A tryptophan in a loop of the target marks the site, alongside two leucines and a helix rich in glutamate. The target is a signal recognition particle subunit of the SRP19/SEC65 family from Methanobrevibacter sp., and the binder is a 114-residue nanobody. All structures and binding outcomes here are computed predictions, and none is measured in an experiment.

Target sequence: MITIWPQYLNKNLTLKEGRKIAKEDAVKDPTLSDVERAVKRLGLKHSVQKEVSYPGKWYEKSGRILVEWEGTKLELIREVSSEIKQMRN

Starting binder: QVQLQESGGGLVQAGGSLRLSCAASGSNFFVLRIGWYRQAPGKQREFVAISIGDMINEAGSVKGRFTISRDNAKNTVYLQMNSLEPEDTAVYYCNVRRFARDYWGQGTQVTVSA

This is the structural model for those sequences.
Amino acid sequence: MITIWPQYLNKNLTLKEGRKIAKEDAVKDPTLSDVERAVKRLGLKHSVQKEVSYPGKWYEKSGRILVEWEGTKLELIREVSSEIKQMRN
Amino acid sequence: QVQLQESGGGLVQAGGSLRLSCAASGSNFFVLRIGWYRQAPGKQREFVAISIGDMINEAGSVKGRFTISRDNAKNTVYLQMNSLEPEDTAVYYCNVRRFARDYWGQGTQVTVSA
Repeated sequence: MITIWPQYLNKNLTLKEGRKIAKEDAVKDPTLSDVERAVKRLGLKHSVQKEVSYPGKWYEKSGRILVEWEGTKLELIREVSSEIKQMRN
Repeated sequence: QVQLQESGGGLVQAGGSLRLSCAASGSNFFVLRIGWYRQAPGKQREFVAISIGDMINEAGSVKGRFTISRDNAKNTVYLQMNSLEPEDTAVYYCNVRRFARDYWGQGTQVTVSA
């Protein structure tokens, strides 16, 4: 299982703040729900953990998605971000 | 960019088996998300199964009856369909989805007679 935090694909965060992909591949302020819907659209087995915080931001309970994925983590983050972009069109 | 060729469809009696093949071109075949979808006349295209590397996920309606597998040396994904029912009659499509873009094959007809 690969962990996906909404912060990983957030265009409004710096790399130090948690963004893992280039800004041009990222999306503005993705929600946990956005990530979950994107993972569902990709047809991937997953689970949702709603009441957890991104490391270093204990007071922000953004939640995370655990995803079955056999590619690289960066590829998954880019796939999820691309789906969210398409969803928002 | 990605080219897909399906084969293996045909007419089979209920309870029978067929194996569909999808040959895919392109780099990174092992990590390529390759799926099977089907469309019956007058219905929307529906998910059947996907393969990403060694991971698989099958639609509930076909779980236990259909099995997806890969042959990385041949860049080919298979759909083994067992215990076929007339309700499985459809055109079966191979699909690759990459960064929110879909690539489809031409489809192969599967017809299951009572």

Numbering runs sequentially along each chain and follows no antibody scheme. In the starting model, binder Val31 rests on target Gly71, and binder Arg33 hydrogen-bonds to the backbone of target Leu42. CDR2 meets target Leu44, Trp69 and Glu70, while CDR3 lies along the helix from target Arg78 to Glu83. Each candidate mutates the template, meaning the best binder so far, and is compared with it.

## Candidate 1

Ile50Leu has essentially no effect on predicted binding. This CDR2 residue only grazes target Leu42, and leucine just as faintly reaches target Leu42 and Gly43. Exchanging similar hydrophobic side chains at the fringe probably alters little. The template stays.

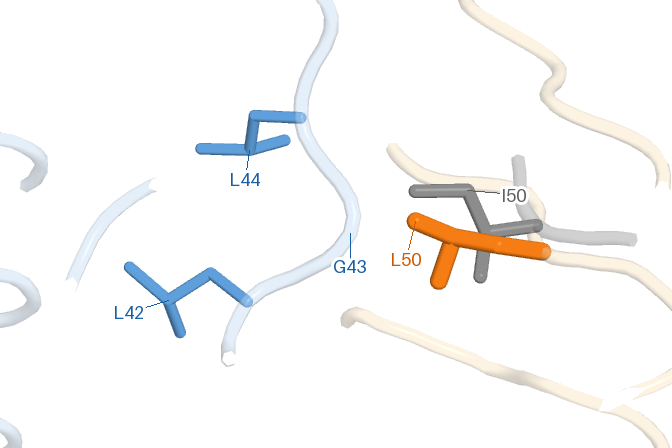
Ile50Leu, with the old side chain in gray, the new one in orange, and target Leu42, Gly43 and Leu44 in blue. Only one of the repeated predictions is pictured each time, with dashes for its possible hydrogen bonds; some don't hold up in repeat predictions, and the text doesn't count them.

## Candidate 2

If Arg97Tyr+Ala100Gly is introduced, the predicted verdict for binding is impairment. In the template's CDR3, Arg97 forms a salt bridge with target Glu83, though it lies near the like-charged target Arg41, and Ala100 rests on target Ser82 and Glu83. The candidate has no reliable placement. Lost charge pairing or a floppier loop could be responsible.

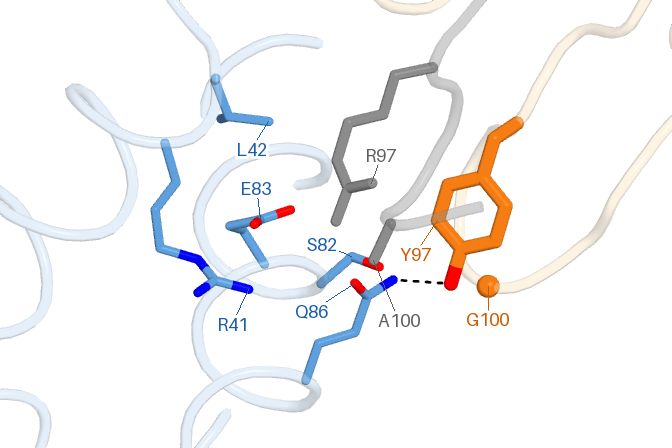
Arg97Tyr+Ala100Gly near target Arg41, Ser82 and Glu83.

## Candidate 3

The modeled complex suggests that Ile52Pro+Asp54Met leaves binding about level with the template. CDR2 gives up packing on target Leu44 and Trp69 and a backbone hydrogen bond to target Glu70, but also sheds a negative charge beside that glutamate. The binder shifts, loosening its Val31 and Ala100 contacts and bringing its Phe30 and Leu32 onto target Trp69. Gains and losses may cancel, and the template stays.

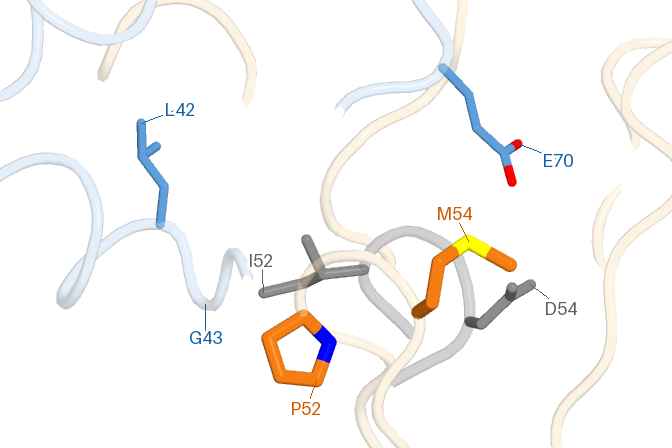
Ile52Pro+Asp54Met near target Leu42, Gly43 and Glu70, with the old binder laid onto the new pose.

## Candidate 4

Phe99Tyr greatly improves predicted binding. Either CDR3 ring lies against target Arg78 and Glu79, with a backbone hydrogen bond to the latter, so the local contacts do not explain the gain. The pose shifts, however. Binder Phe30 settles on target Trp69, Glu70 and Gly71, and binder Val31 leaves that glycine. Binder Arg97 loses both its salt bridge and its closeness to target Arg41. The added hydroxyl may favor this seating, and the candidate becomes the template.

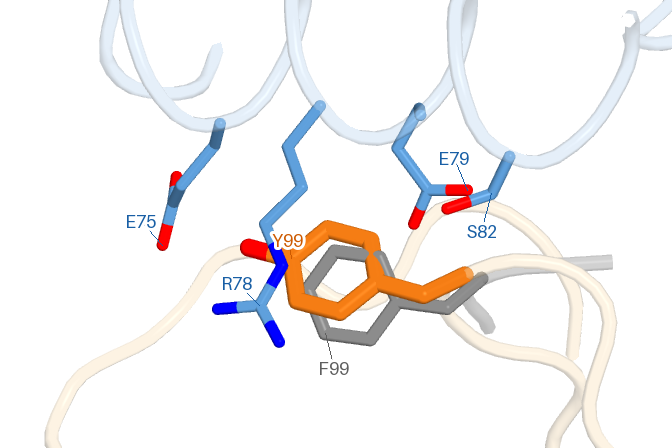
Phe99Tyr beside target Glu75, Arg78, Glu79 and Ser82.

## Candidate 5

With Ala100Gln introduced, the prediction for binding is severe impairment. The template's small CDR3 alanine now sits against target Ser82 and Gln86, and the glutamine version yields no trustworthy pose. The longer side chain may be hard to accommodate in this particular template.

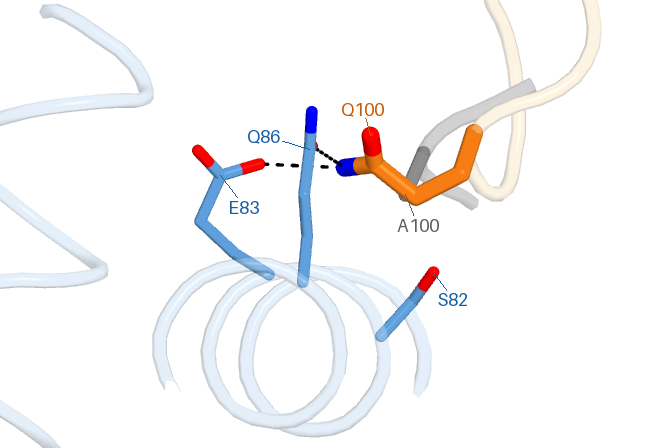
Ala100Gln facing target Ser82, Glu83 and Gln86.

## Candidate 6

The modeled complex suggests that Ile52Ser+Ala100Gln tightens binding. Where binder Ile52 only brushes the target, Ser52 hydrogen-bonds to the backbone of target Leu42. Binder Gln100 keeps the alanine's packing and adds a hydrogen bond to target Glu83. Elsewhere, binder Leu32 reaches target Glu79, binder Arg33 forms a salt bridge with target Glu83, and binder Asp54 pairs backbones with target Gly43.

Only Ser52 separates this design from candidate 5, so the small polar residue appears to permit a fit in which glutamine is useful. Both mutations enter the template.

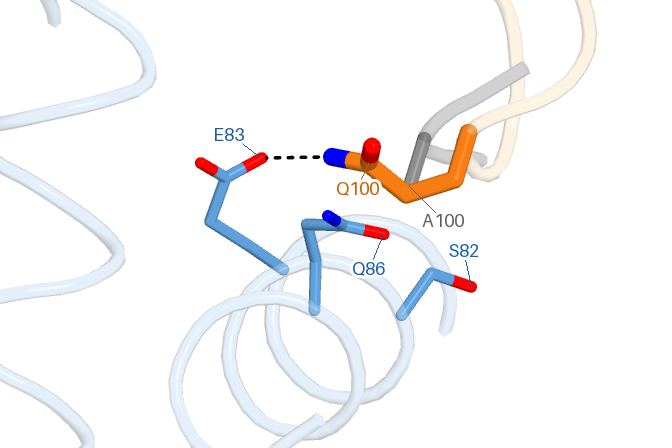
The Ala100Gln mutation of this pair, with target Ser82, Glu83 and Gln86.

## Candidate 7

Phe29Arg+Phe30Leu+Leu32Tyr sharply weakens predicted binding, leaving the pose uncertain. In the template's CDR1, Phe29 is peripheral, Phe30 covers target Trp69 through Gly71, and Leu32 nestles among target Leu42, Leu44, Trp69 and Glu79. Removing one ring and crowding in another plausibly spoils this largely hydrophobic fit, though no single mutation can be blamed.

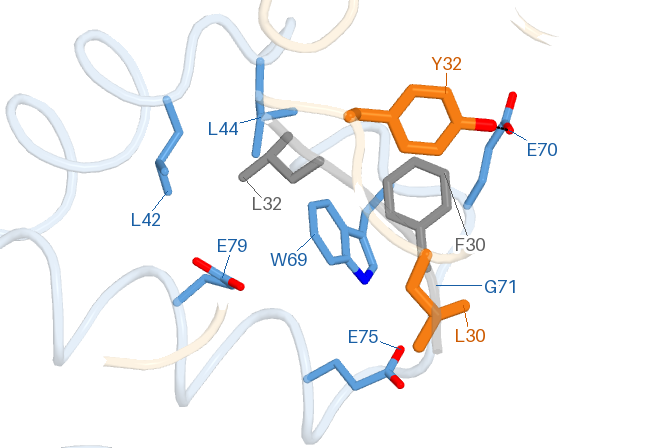
Phe30Leu+Leu32Tyr around target Leu42, Leu44, Trp69 and Glu70.

## Candidate 8

If Ser52Leu+Met55Gln is introduced, the computed verdict is a large loss of binding. In the template, these CDR2 residues hydrogen-bond to the backbone of target Leu42 and lean on target Gly43, respectively. The candidate cannot be placed with confidence. Leucine's greater bulk and lack of a hydroxyl are possible causes, but the two mutations are not separated.

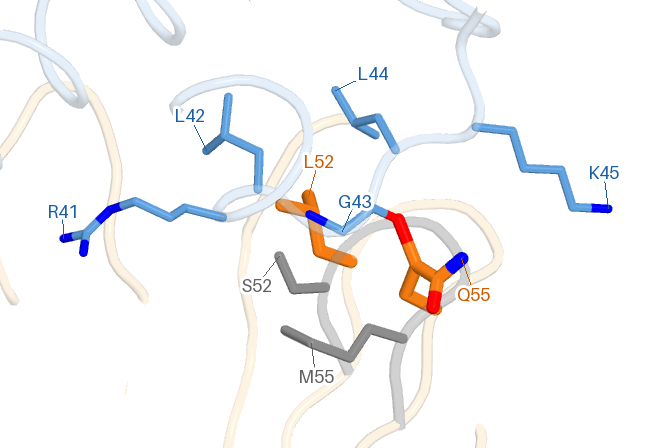
Ser52Leu+Met55Gln along target Arg41 through Lys45.

## Candidate 9

The modeled complex suggests that Gln100Leu loosens binding relative to the template. Leucine still lies against target Ser82 and Gln86 but cannot hydrogen-bond to target Glu83. Backbone hydrogen bonds from binder Phe30 to target Glu75 and from binder Tyr99 to target Glu79 also disappear, so the amide may steady more than its own contact.

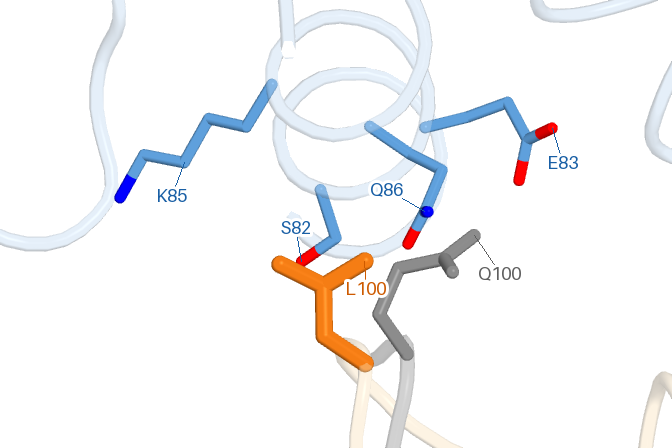
Gln100Leu beside target Ser82, Glu83, Lys85 and Gln86.

## Candidate 10

Arg33Gln has no clear effect on predicted binding. This CDR1 position trades its salt bridge with target Glu83 for faint contact with target Leu42 and Glu79, and binder Phe30 and Asn72 lose hydrogen bonds. A new salt bridge between binder Asp54 and target Lys45 may compensate. The template keeps arginine.

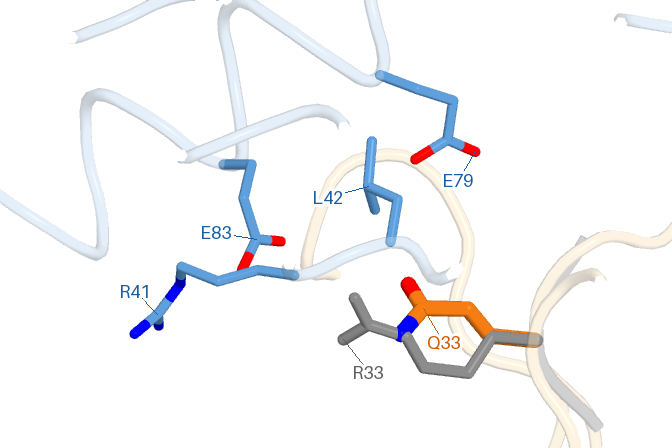
Arg33Gln among target Arg41, Leu42, Glu79 and Glu83.

## Candidate 11

With Phe29His+Ser52Trp+Tyr99Leu, the expected result for binding is severe impairment, and no dependable pose emerges. Besides altering the edge of CDR1, the mutations remove the serine that bonds to target Leu42 and the ring that lies on target Arg78 and Glu79. Either loss could matter, as could the bulk of tryptophan.

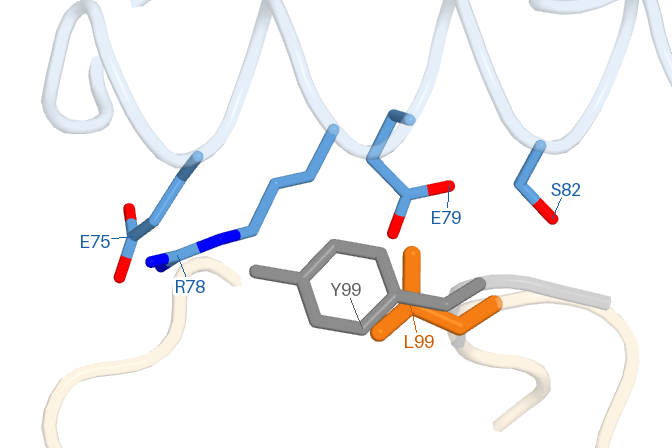
The Tyr99Leu mutation, with target Glu75, Arg78, Glu79 and Ser82.

## Candidate 12

The modeled complex suggests that Leu32His greatly loosens binding. Histidine retains this CDR1 position's contacts with target Leu42, Leu44 and Trp69, and even hydrogen-bonds to the Leu42 backbone, but it loses target Glu79. Placing a polar ring in a hydrophobic patch probably costs more than the new bond returns.

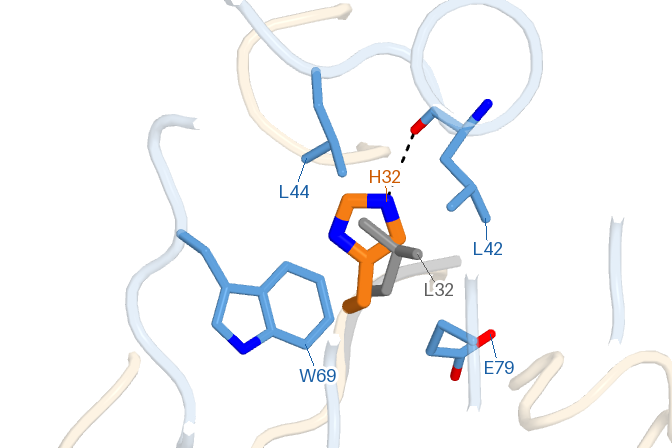
Leu32His among target Leu42, Leu44, Trp69 and Glu79.

## Candidate 13

Ser52Gly strongly weakens predicted binding and leaves no convincing pose. Glycine removes the hydroxyl that reaches the backbone of target Leu42 and may make CDR2 more flexible. As a lone mutation, it suggests that small size is not enough at this position.

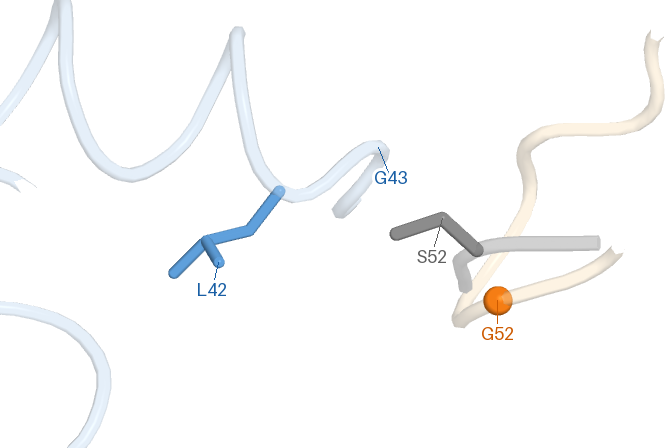
Ser52Gly near target Leu42 and Gly43, with the variant laid onto the template's pose.

## Candidate 14

If Phe29Leu is introduced, the predicted verdict for binding is impairment. Binder Phe29 only skims target Glu75, and leucine makes no lasting target contact, so the contacts hardly explain the loss. The ring might help shape CDR1.

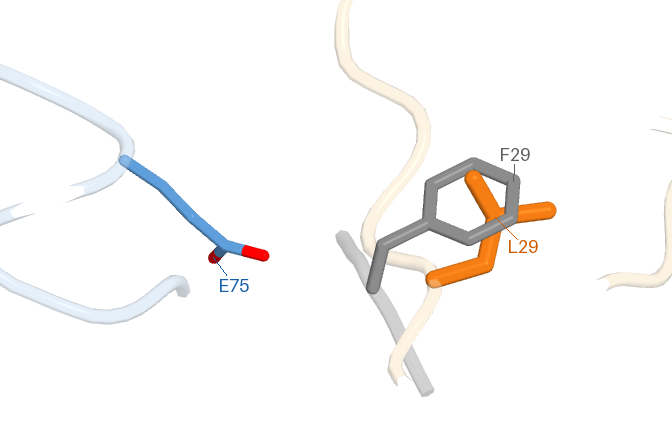
Phe29Leu near target Glu75.

## Candidate 15

Modeling suggests that Leu32Val+Arg33Met+Arg98Leu binds far more loosely than the template, with no settled pose. The mutations shorten the side chain on the target's hydrophobic patch and remove the charges that pair binder Arg33 with target Glu83 and binder Arg98, in CDR3, with target Glu75. Poorer attraction to the acidic helix is a plausible cause, though it is not isolated.

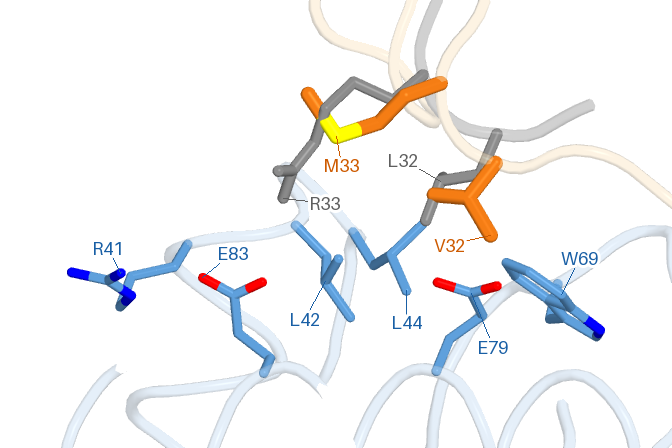
Leu32Val+Arg33Met near target Leu42, Trp69, Glu79 and Glu83.

## Candidate 16

Leu32Phe+Arg33Asn greatly weakens predicted binding, and the binder's placement becomes unreliable. Asparagine cannot keep the salt bridge to target Glu83, but candidate 10 tolerates that loss. Phenylalanine may therefore be crowding target Leu42, Leu44 and Trp69, although an effect of asparagine itself remains possible.

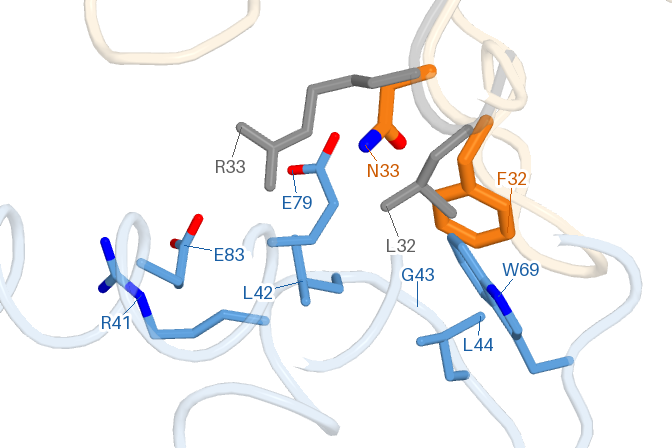
Leu32Phe+Arg33Asn near target Leu42, Leu44, Trp69 and Glu83, with the variant laid onto the template's pose.

## Candidate 17

If Leu32Val+Asp54Ser+Met55Gln is introduced, the computed verdict for binding is improvement. Binder Val32 keeps target Trp69 and Glu79 while releasing the two leucines. Binder Ser54 preserves the backbone pairing with target Gly43 and the packing on target Lys45, adds a hydrogen bond to that glycine's backbone, and removes a negative charge near target Glu68. Binder Gln55 rests on target Gly43 as methionine does.

The extra bond and reduced repulsion offer a reasonable explanation, but credit belongs to the group. All three mutations enter the template.

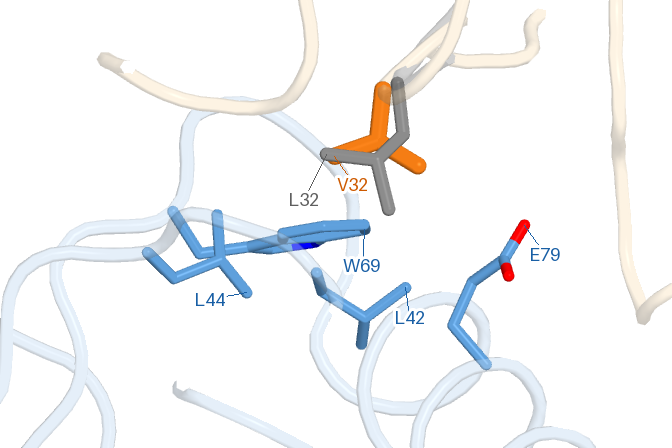
The Leu32Val mutation, with target Leu42, Leu44, Trp69 and Glu79.

## Candidate 18

Modeling suggests that Arg98Tyr greatly loosens binding versus the template. The CDR3 arginine forms a salt bridge with target Glu75, which neutral tyrosine cannot replace, and the candidate finds no reliable pose. This charge pair appears to be an anchor, and the template keeps it.

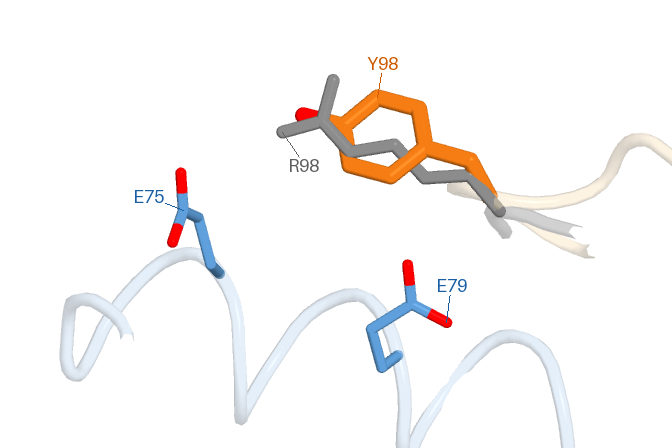
Arg98Tyr facing target Glu75 and Glu79.

## The best design

Candidate 17 is the best overall, carrying Leu32Val+Ile52Ser+Asp54Ser+Met55Gln+Phe99Tyr+Ala100Gln. Its predicted binding is far better than that of the starting design, and its interface is modeled with confidence.

Final binder: QVQLQESGGGLVQAGGSLRLSCAASGSNFFVVRIGWYRQAPGKQREFVAISSGSQINEAGSVKGRFTISRDNAKNTVYLQMNSLEPEDTAVYYCNVRRYQRDYWGQGTQVTVSA

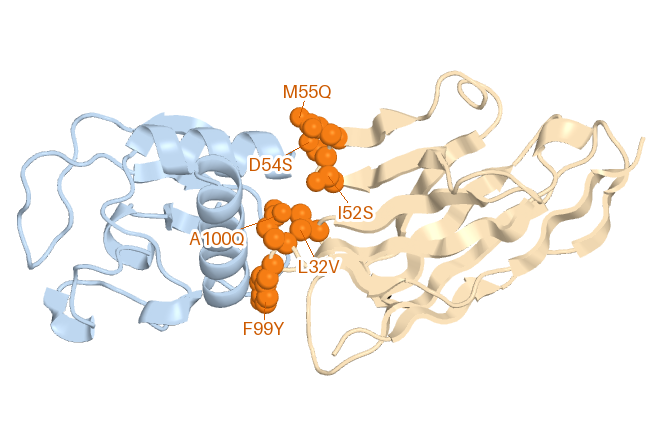
The whole final complex, with the target in pale blue, the binder in pale orange, and side chains that differ from the start as orange spheres.

## What this target wants

Around target Trp69, the predictions favor hydrophobic cover from CDR1, with phenylalanine at binder position 30 and an aliphatic leucine or valine at 32. Histidine at 32 fares badly, as do combinations that put larger rings there. Binder Phe29 is preferred to leucine despite its slight contact.

Along the backbone of target Leu42 and Gly43, the predictions favor small hydrogen-bonding side chains in CDR2. The evidence is strongest for binder Ser52, where glycine and combinations containing leucine or tryptophan do poorly. Binder Ser54 and Gln55 are supported only together with Val32.

On the acidic helix, the predictions favor a positive charge at binder position 98 for target Glu75, tyrosine at 99 against target Arg78 and Glu79, and glutamine at 100 for target Glu83, provided binder Ser52 accompanies it. The salt bridge from binder Arg33 appears more replaceable. The changes the models most clearly discourage in the binder are a polar ring at position 32, loss of the hydroxyl at 52, and exchanging the charge at 98 for a neutral ring.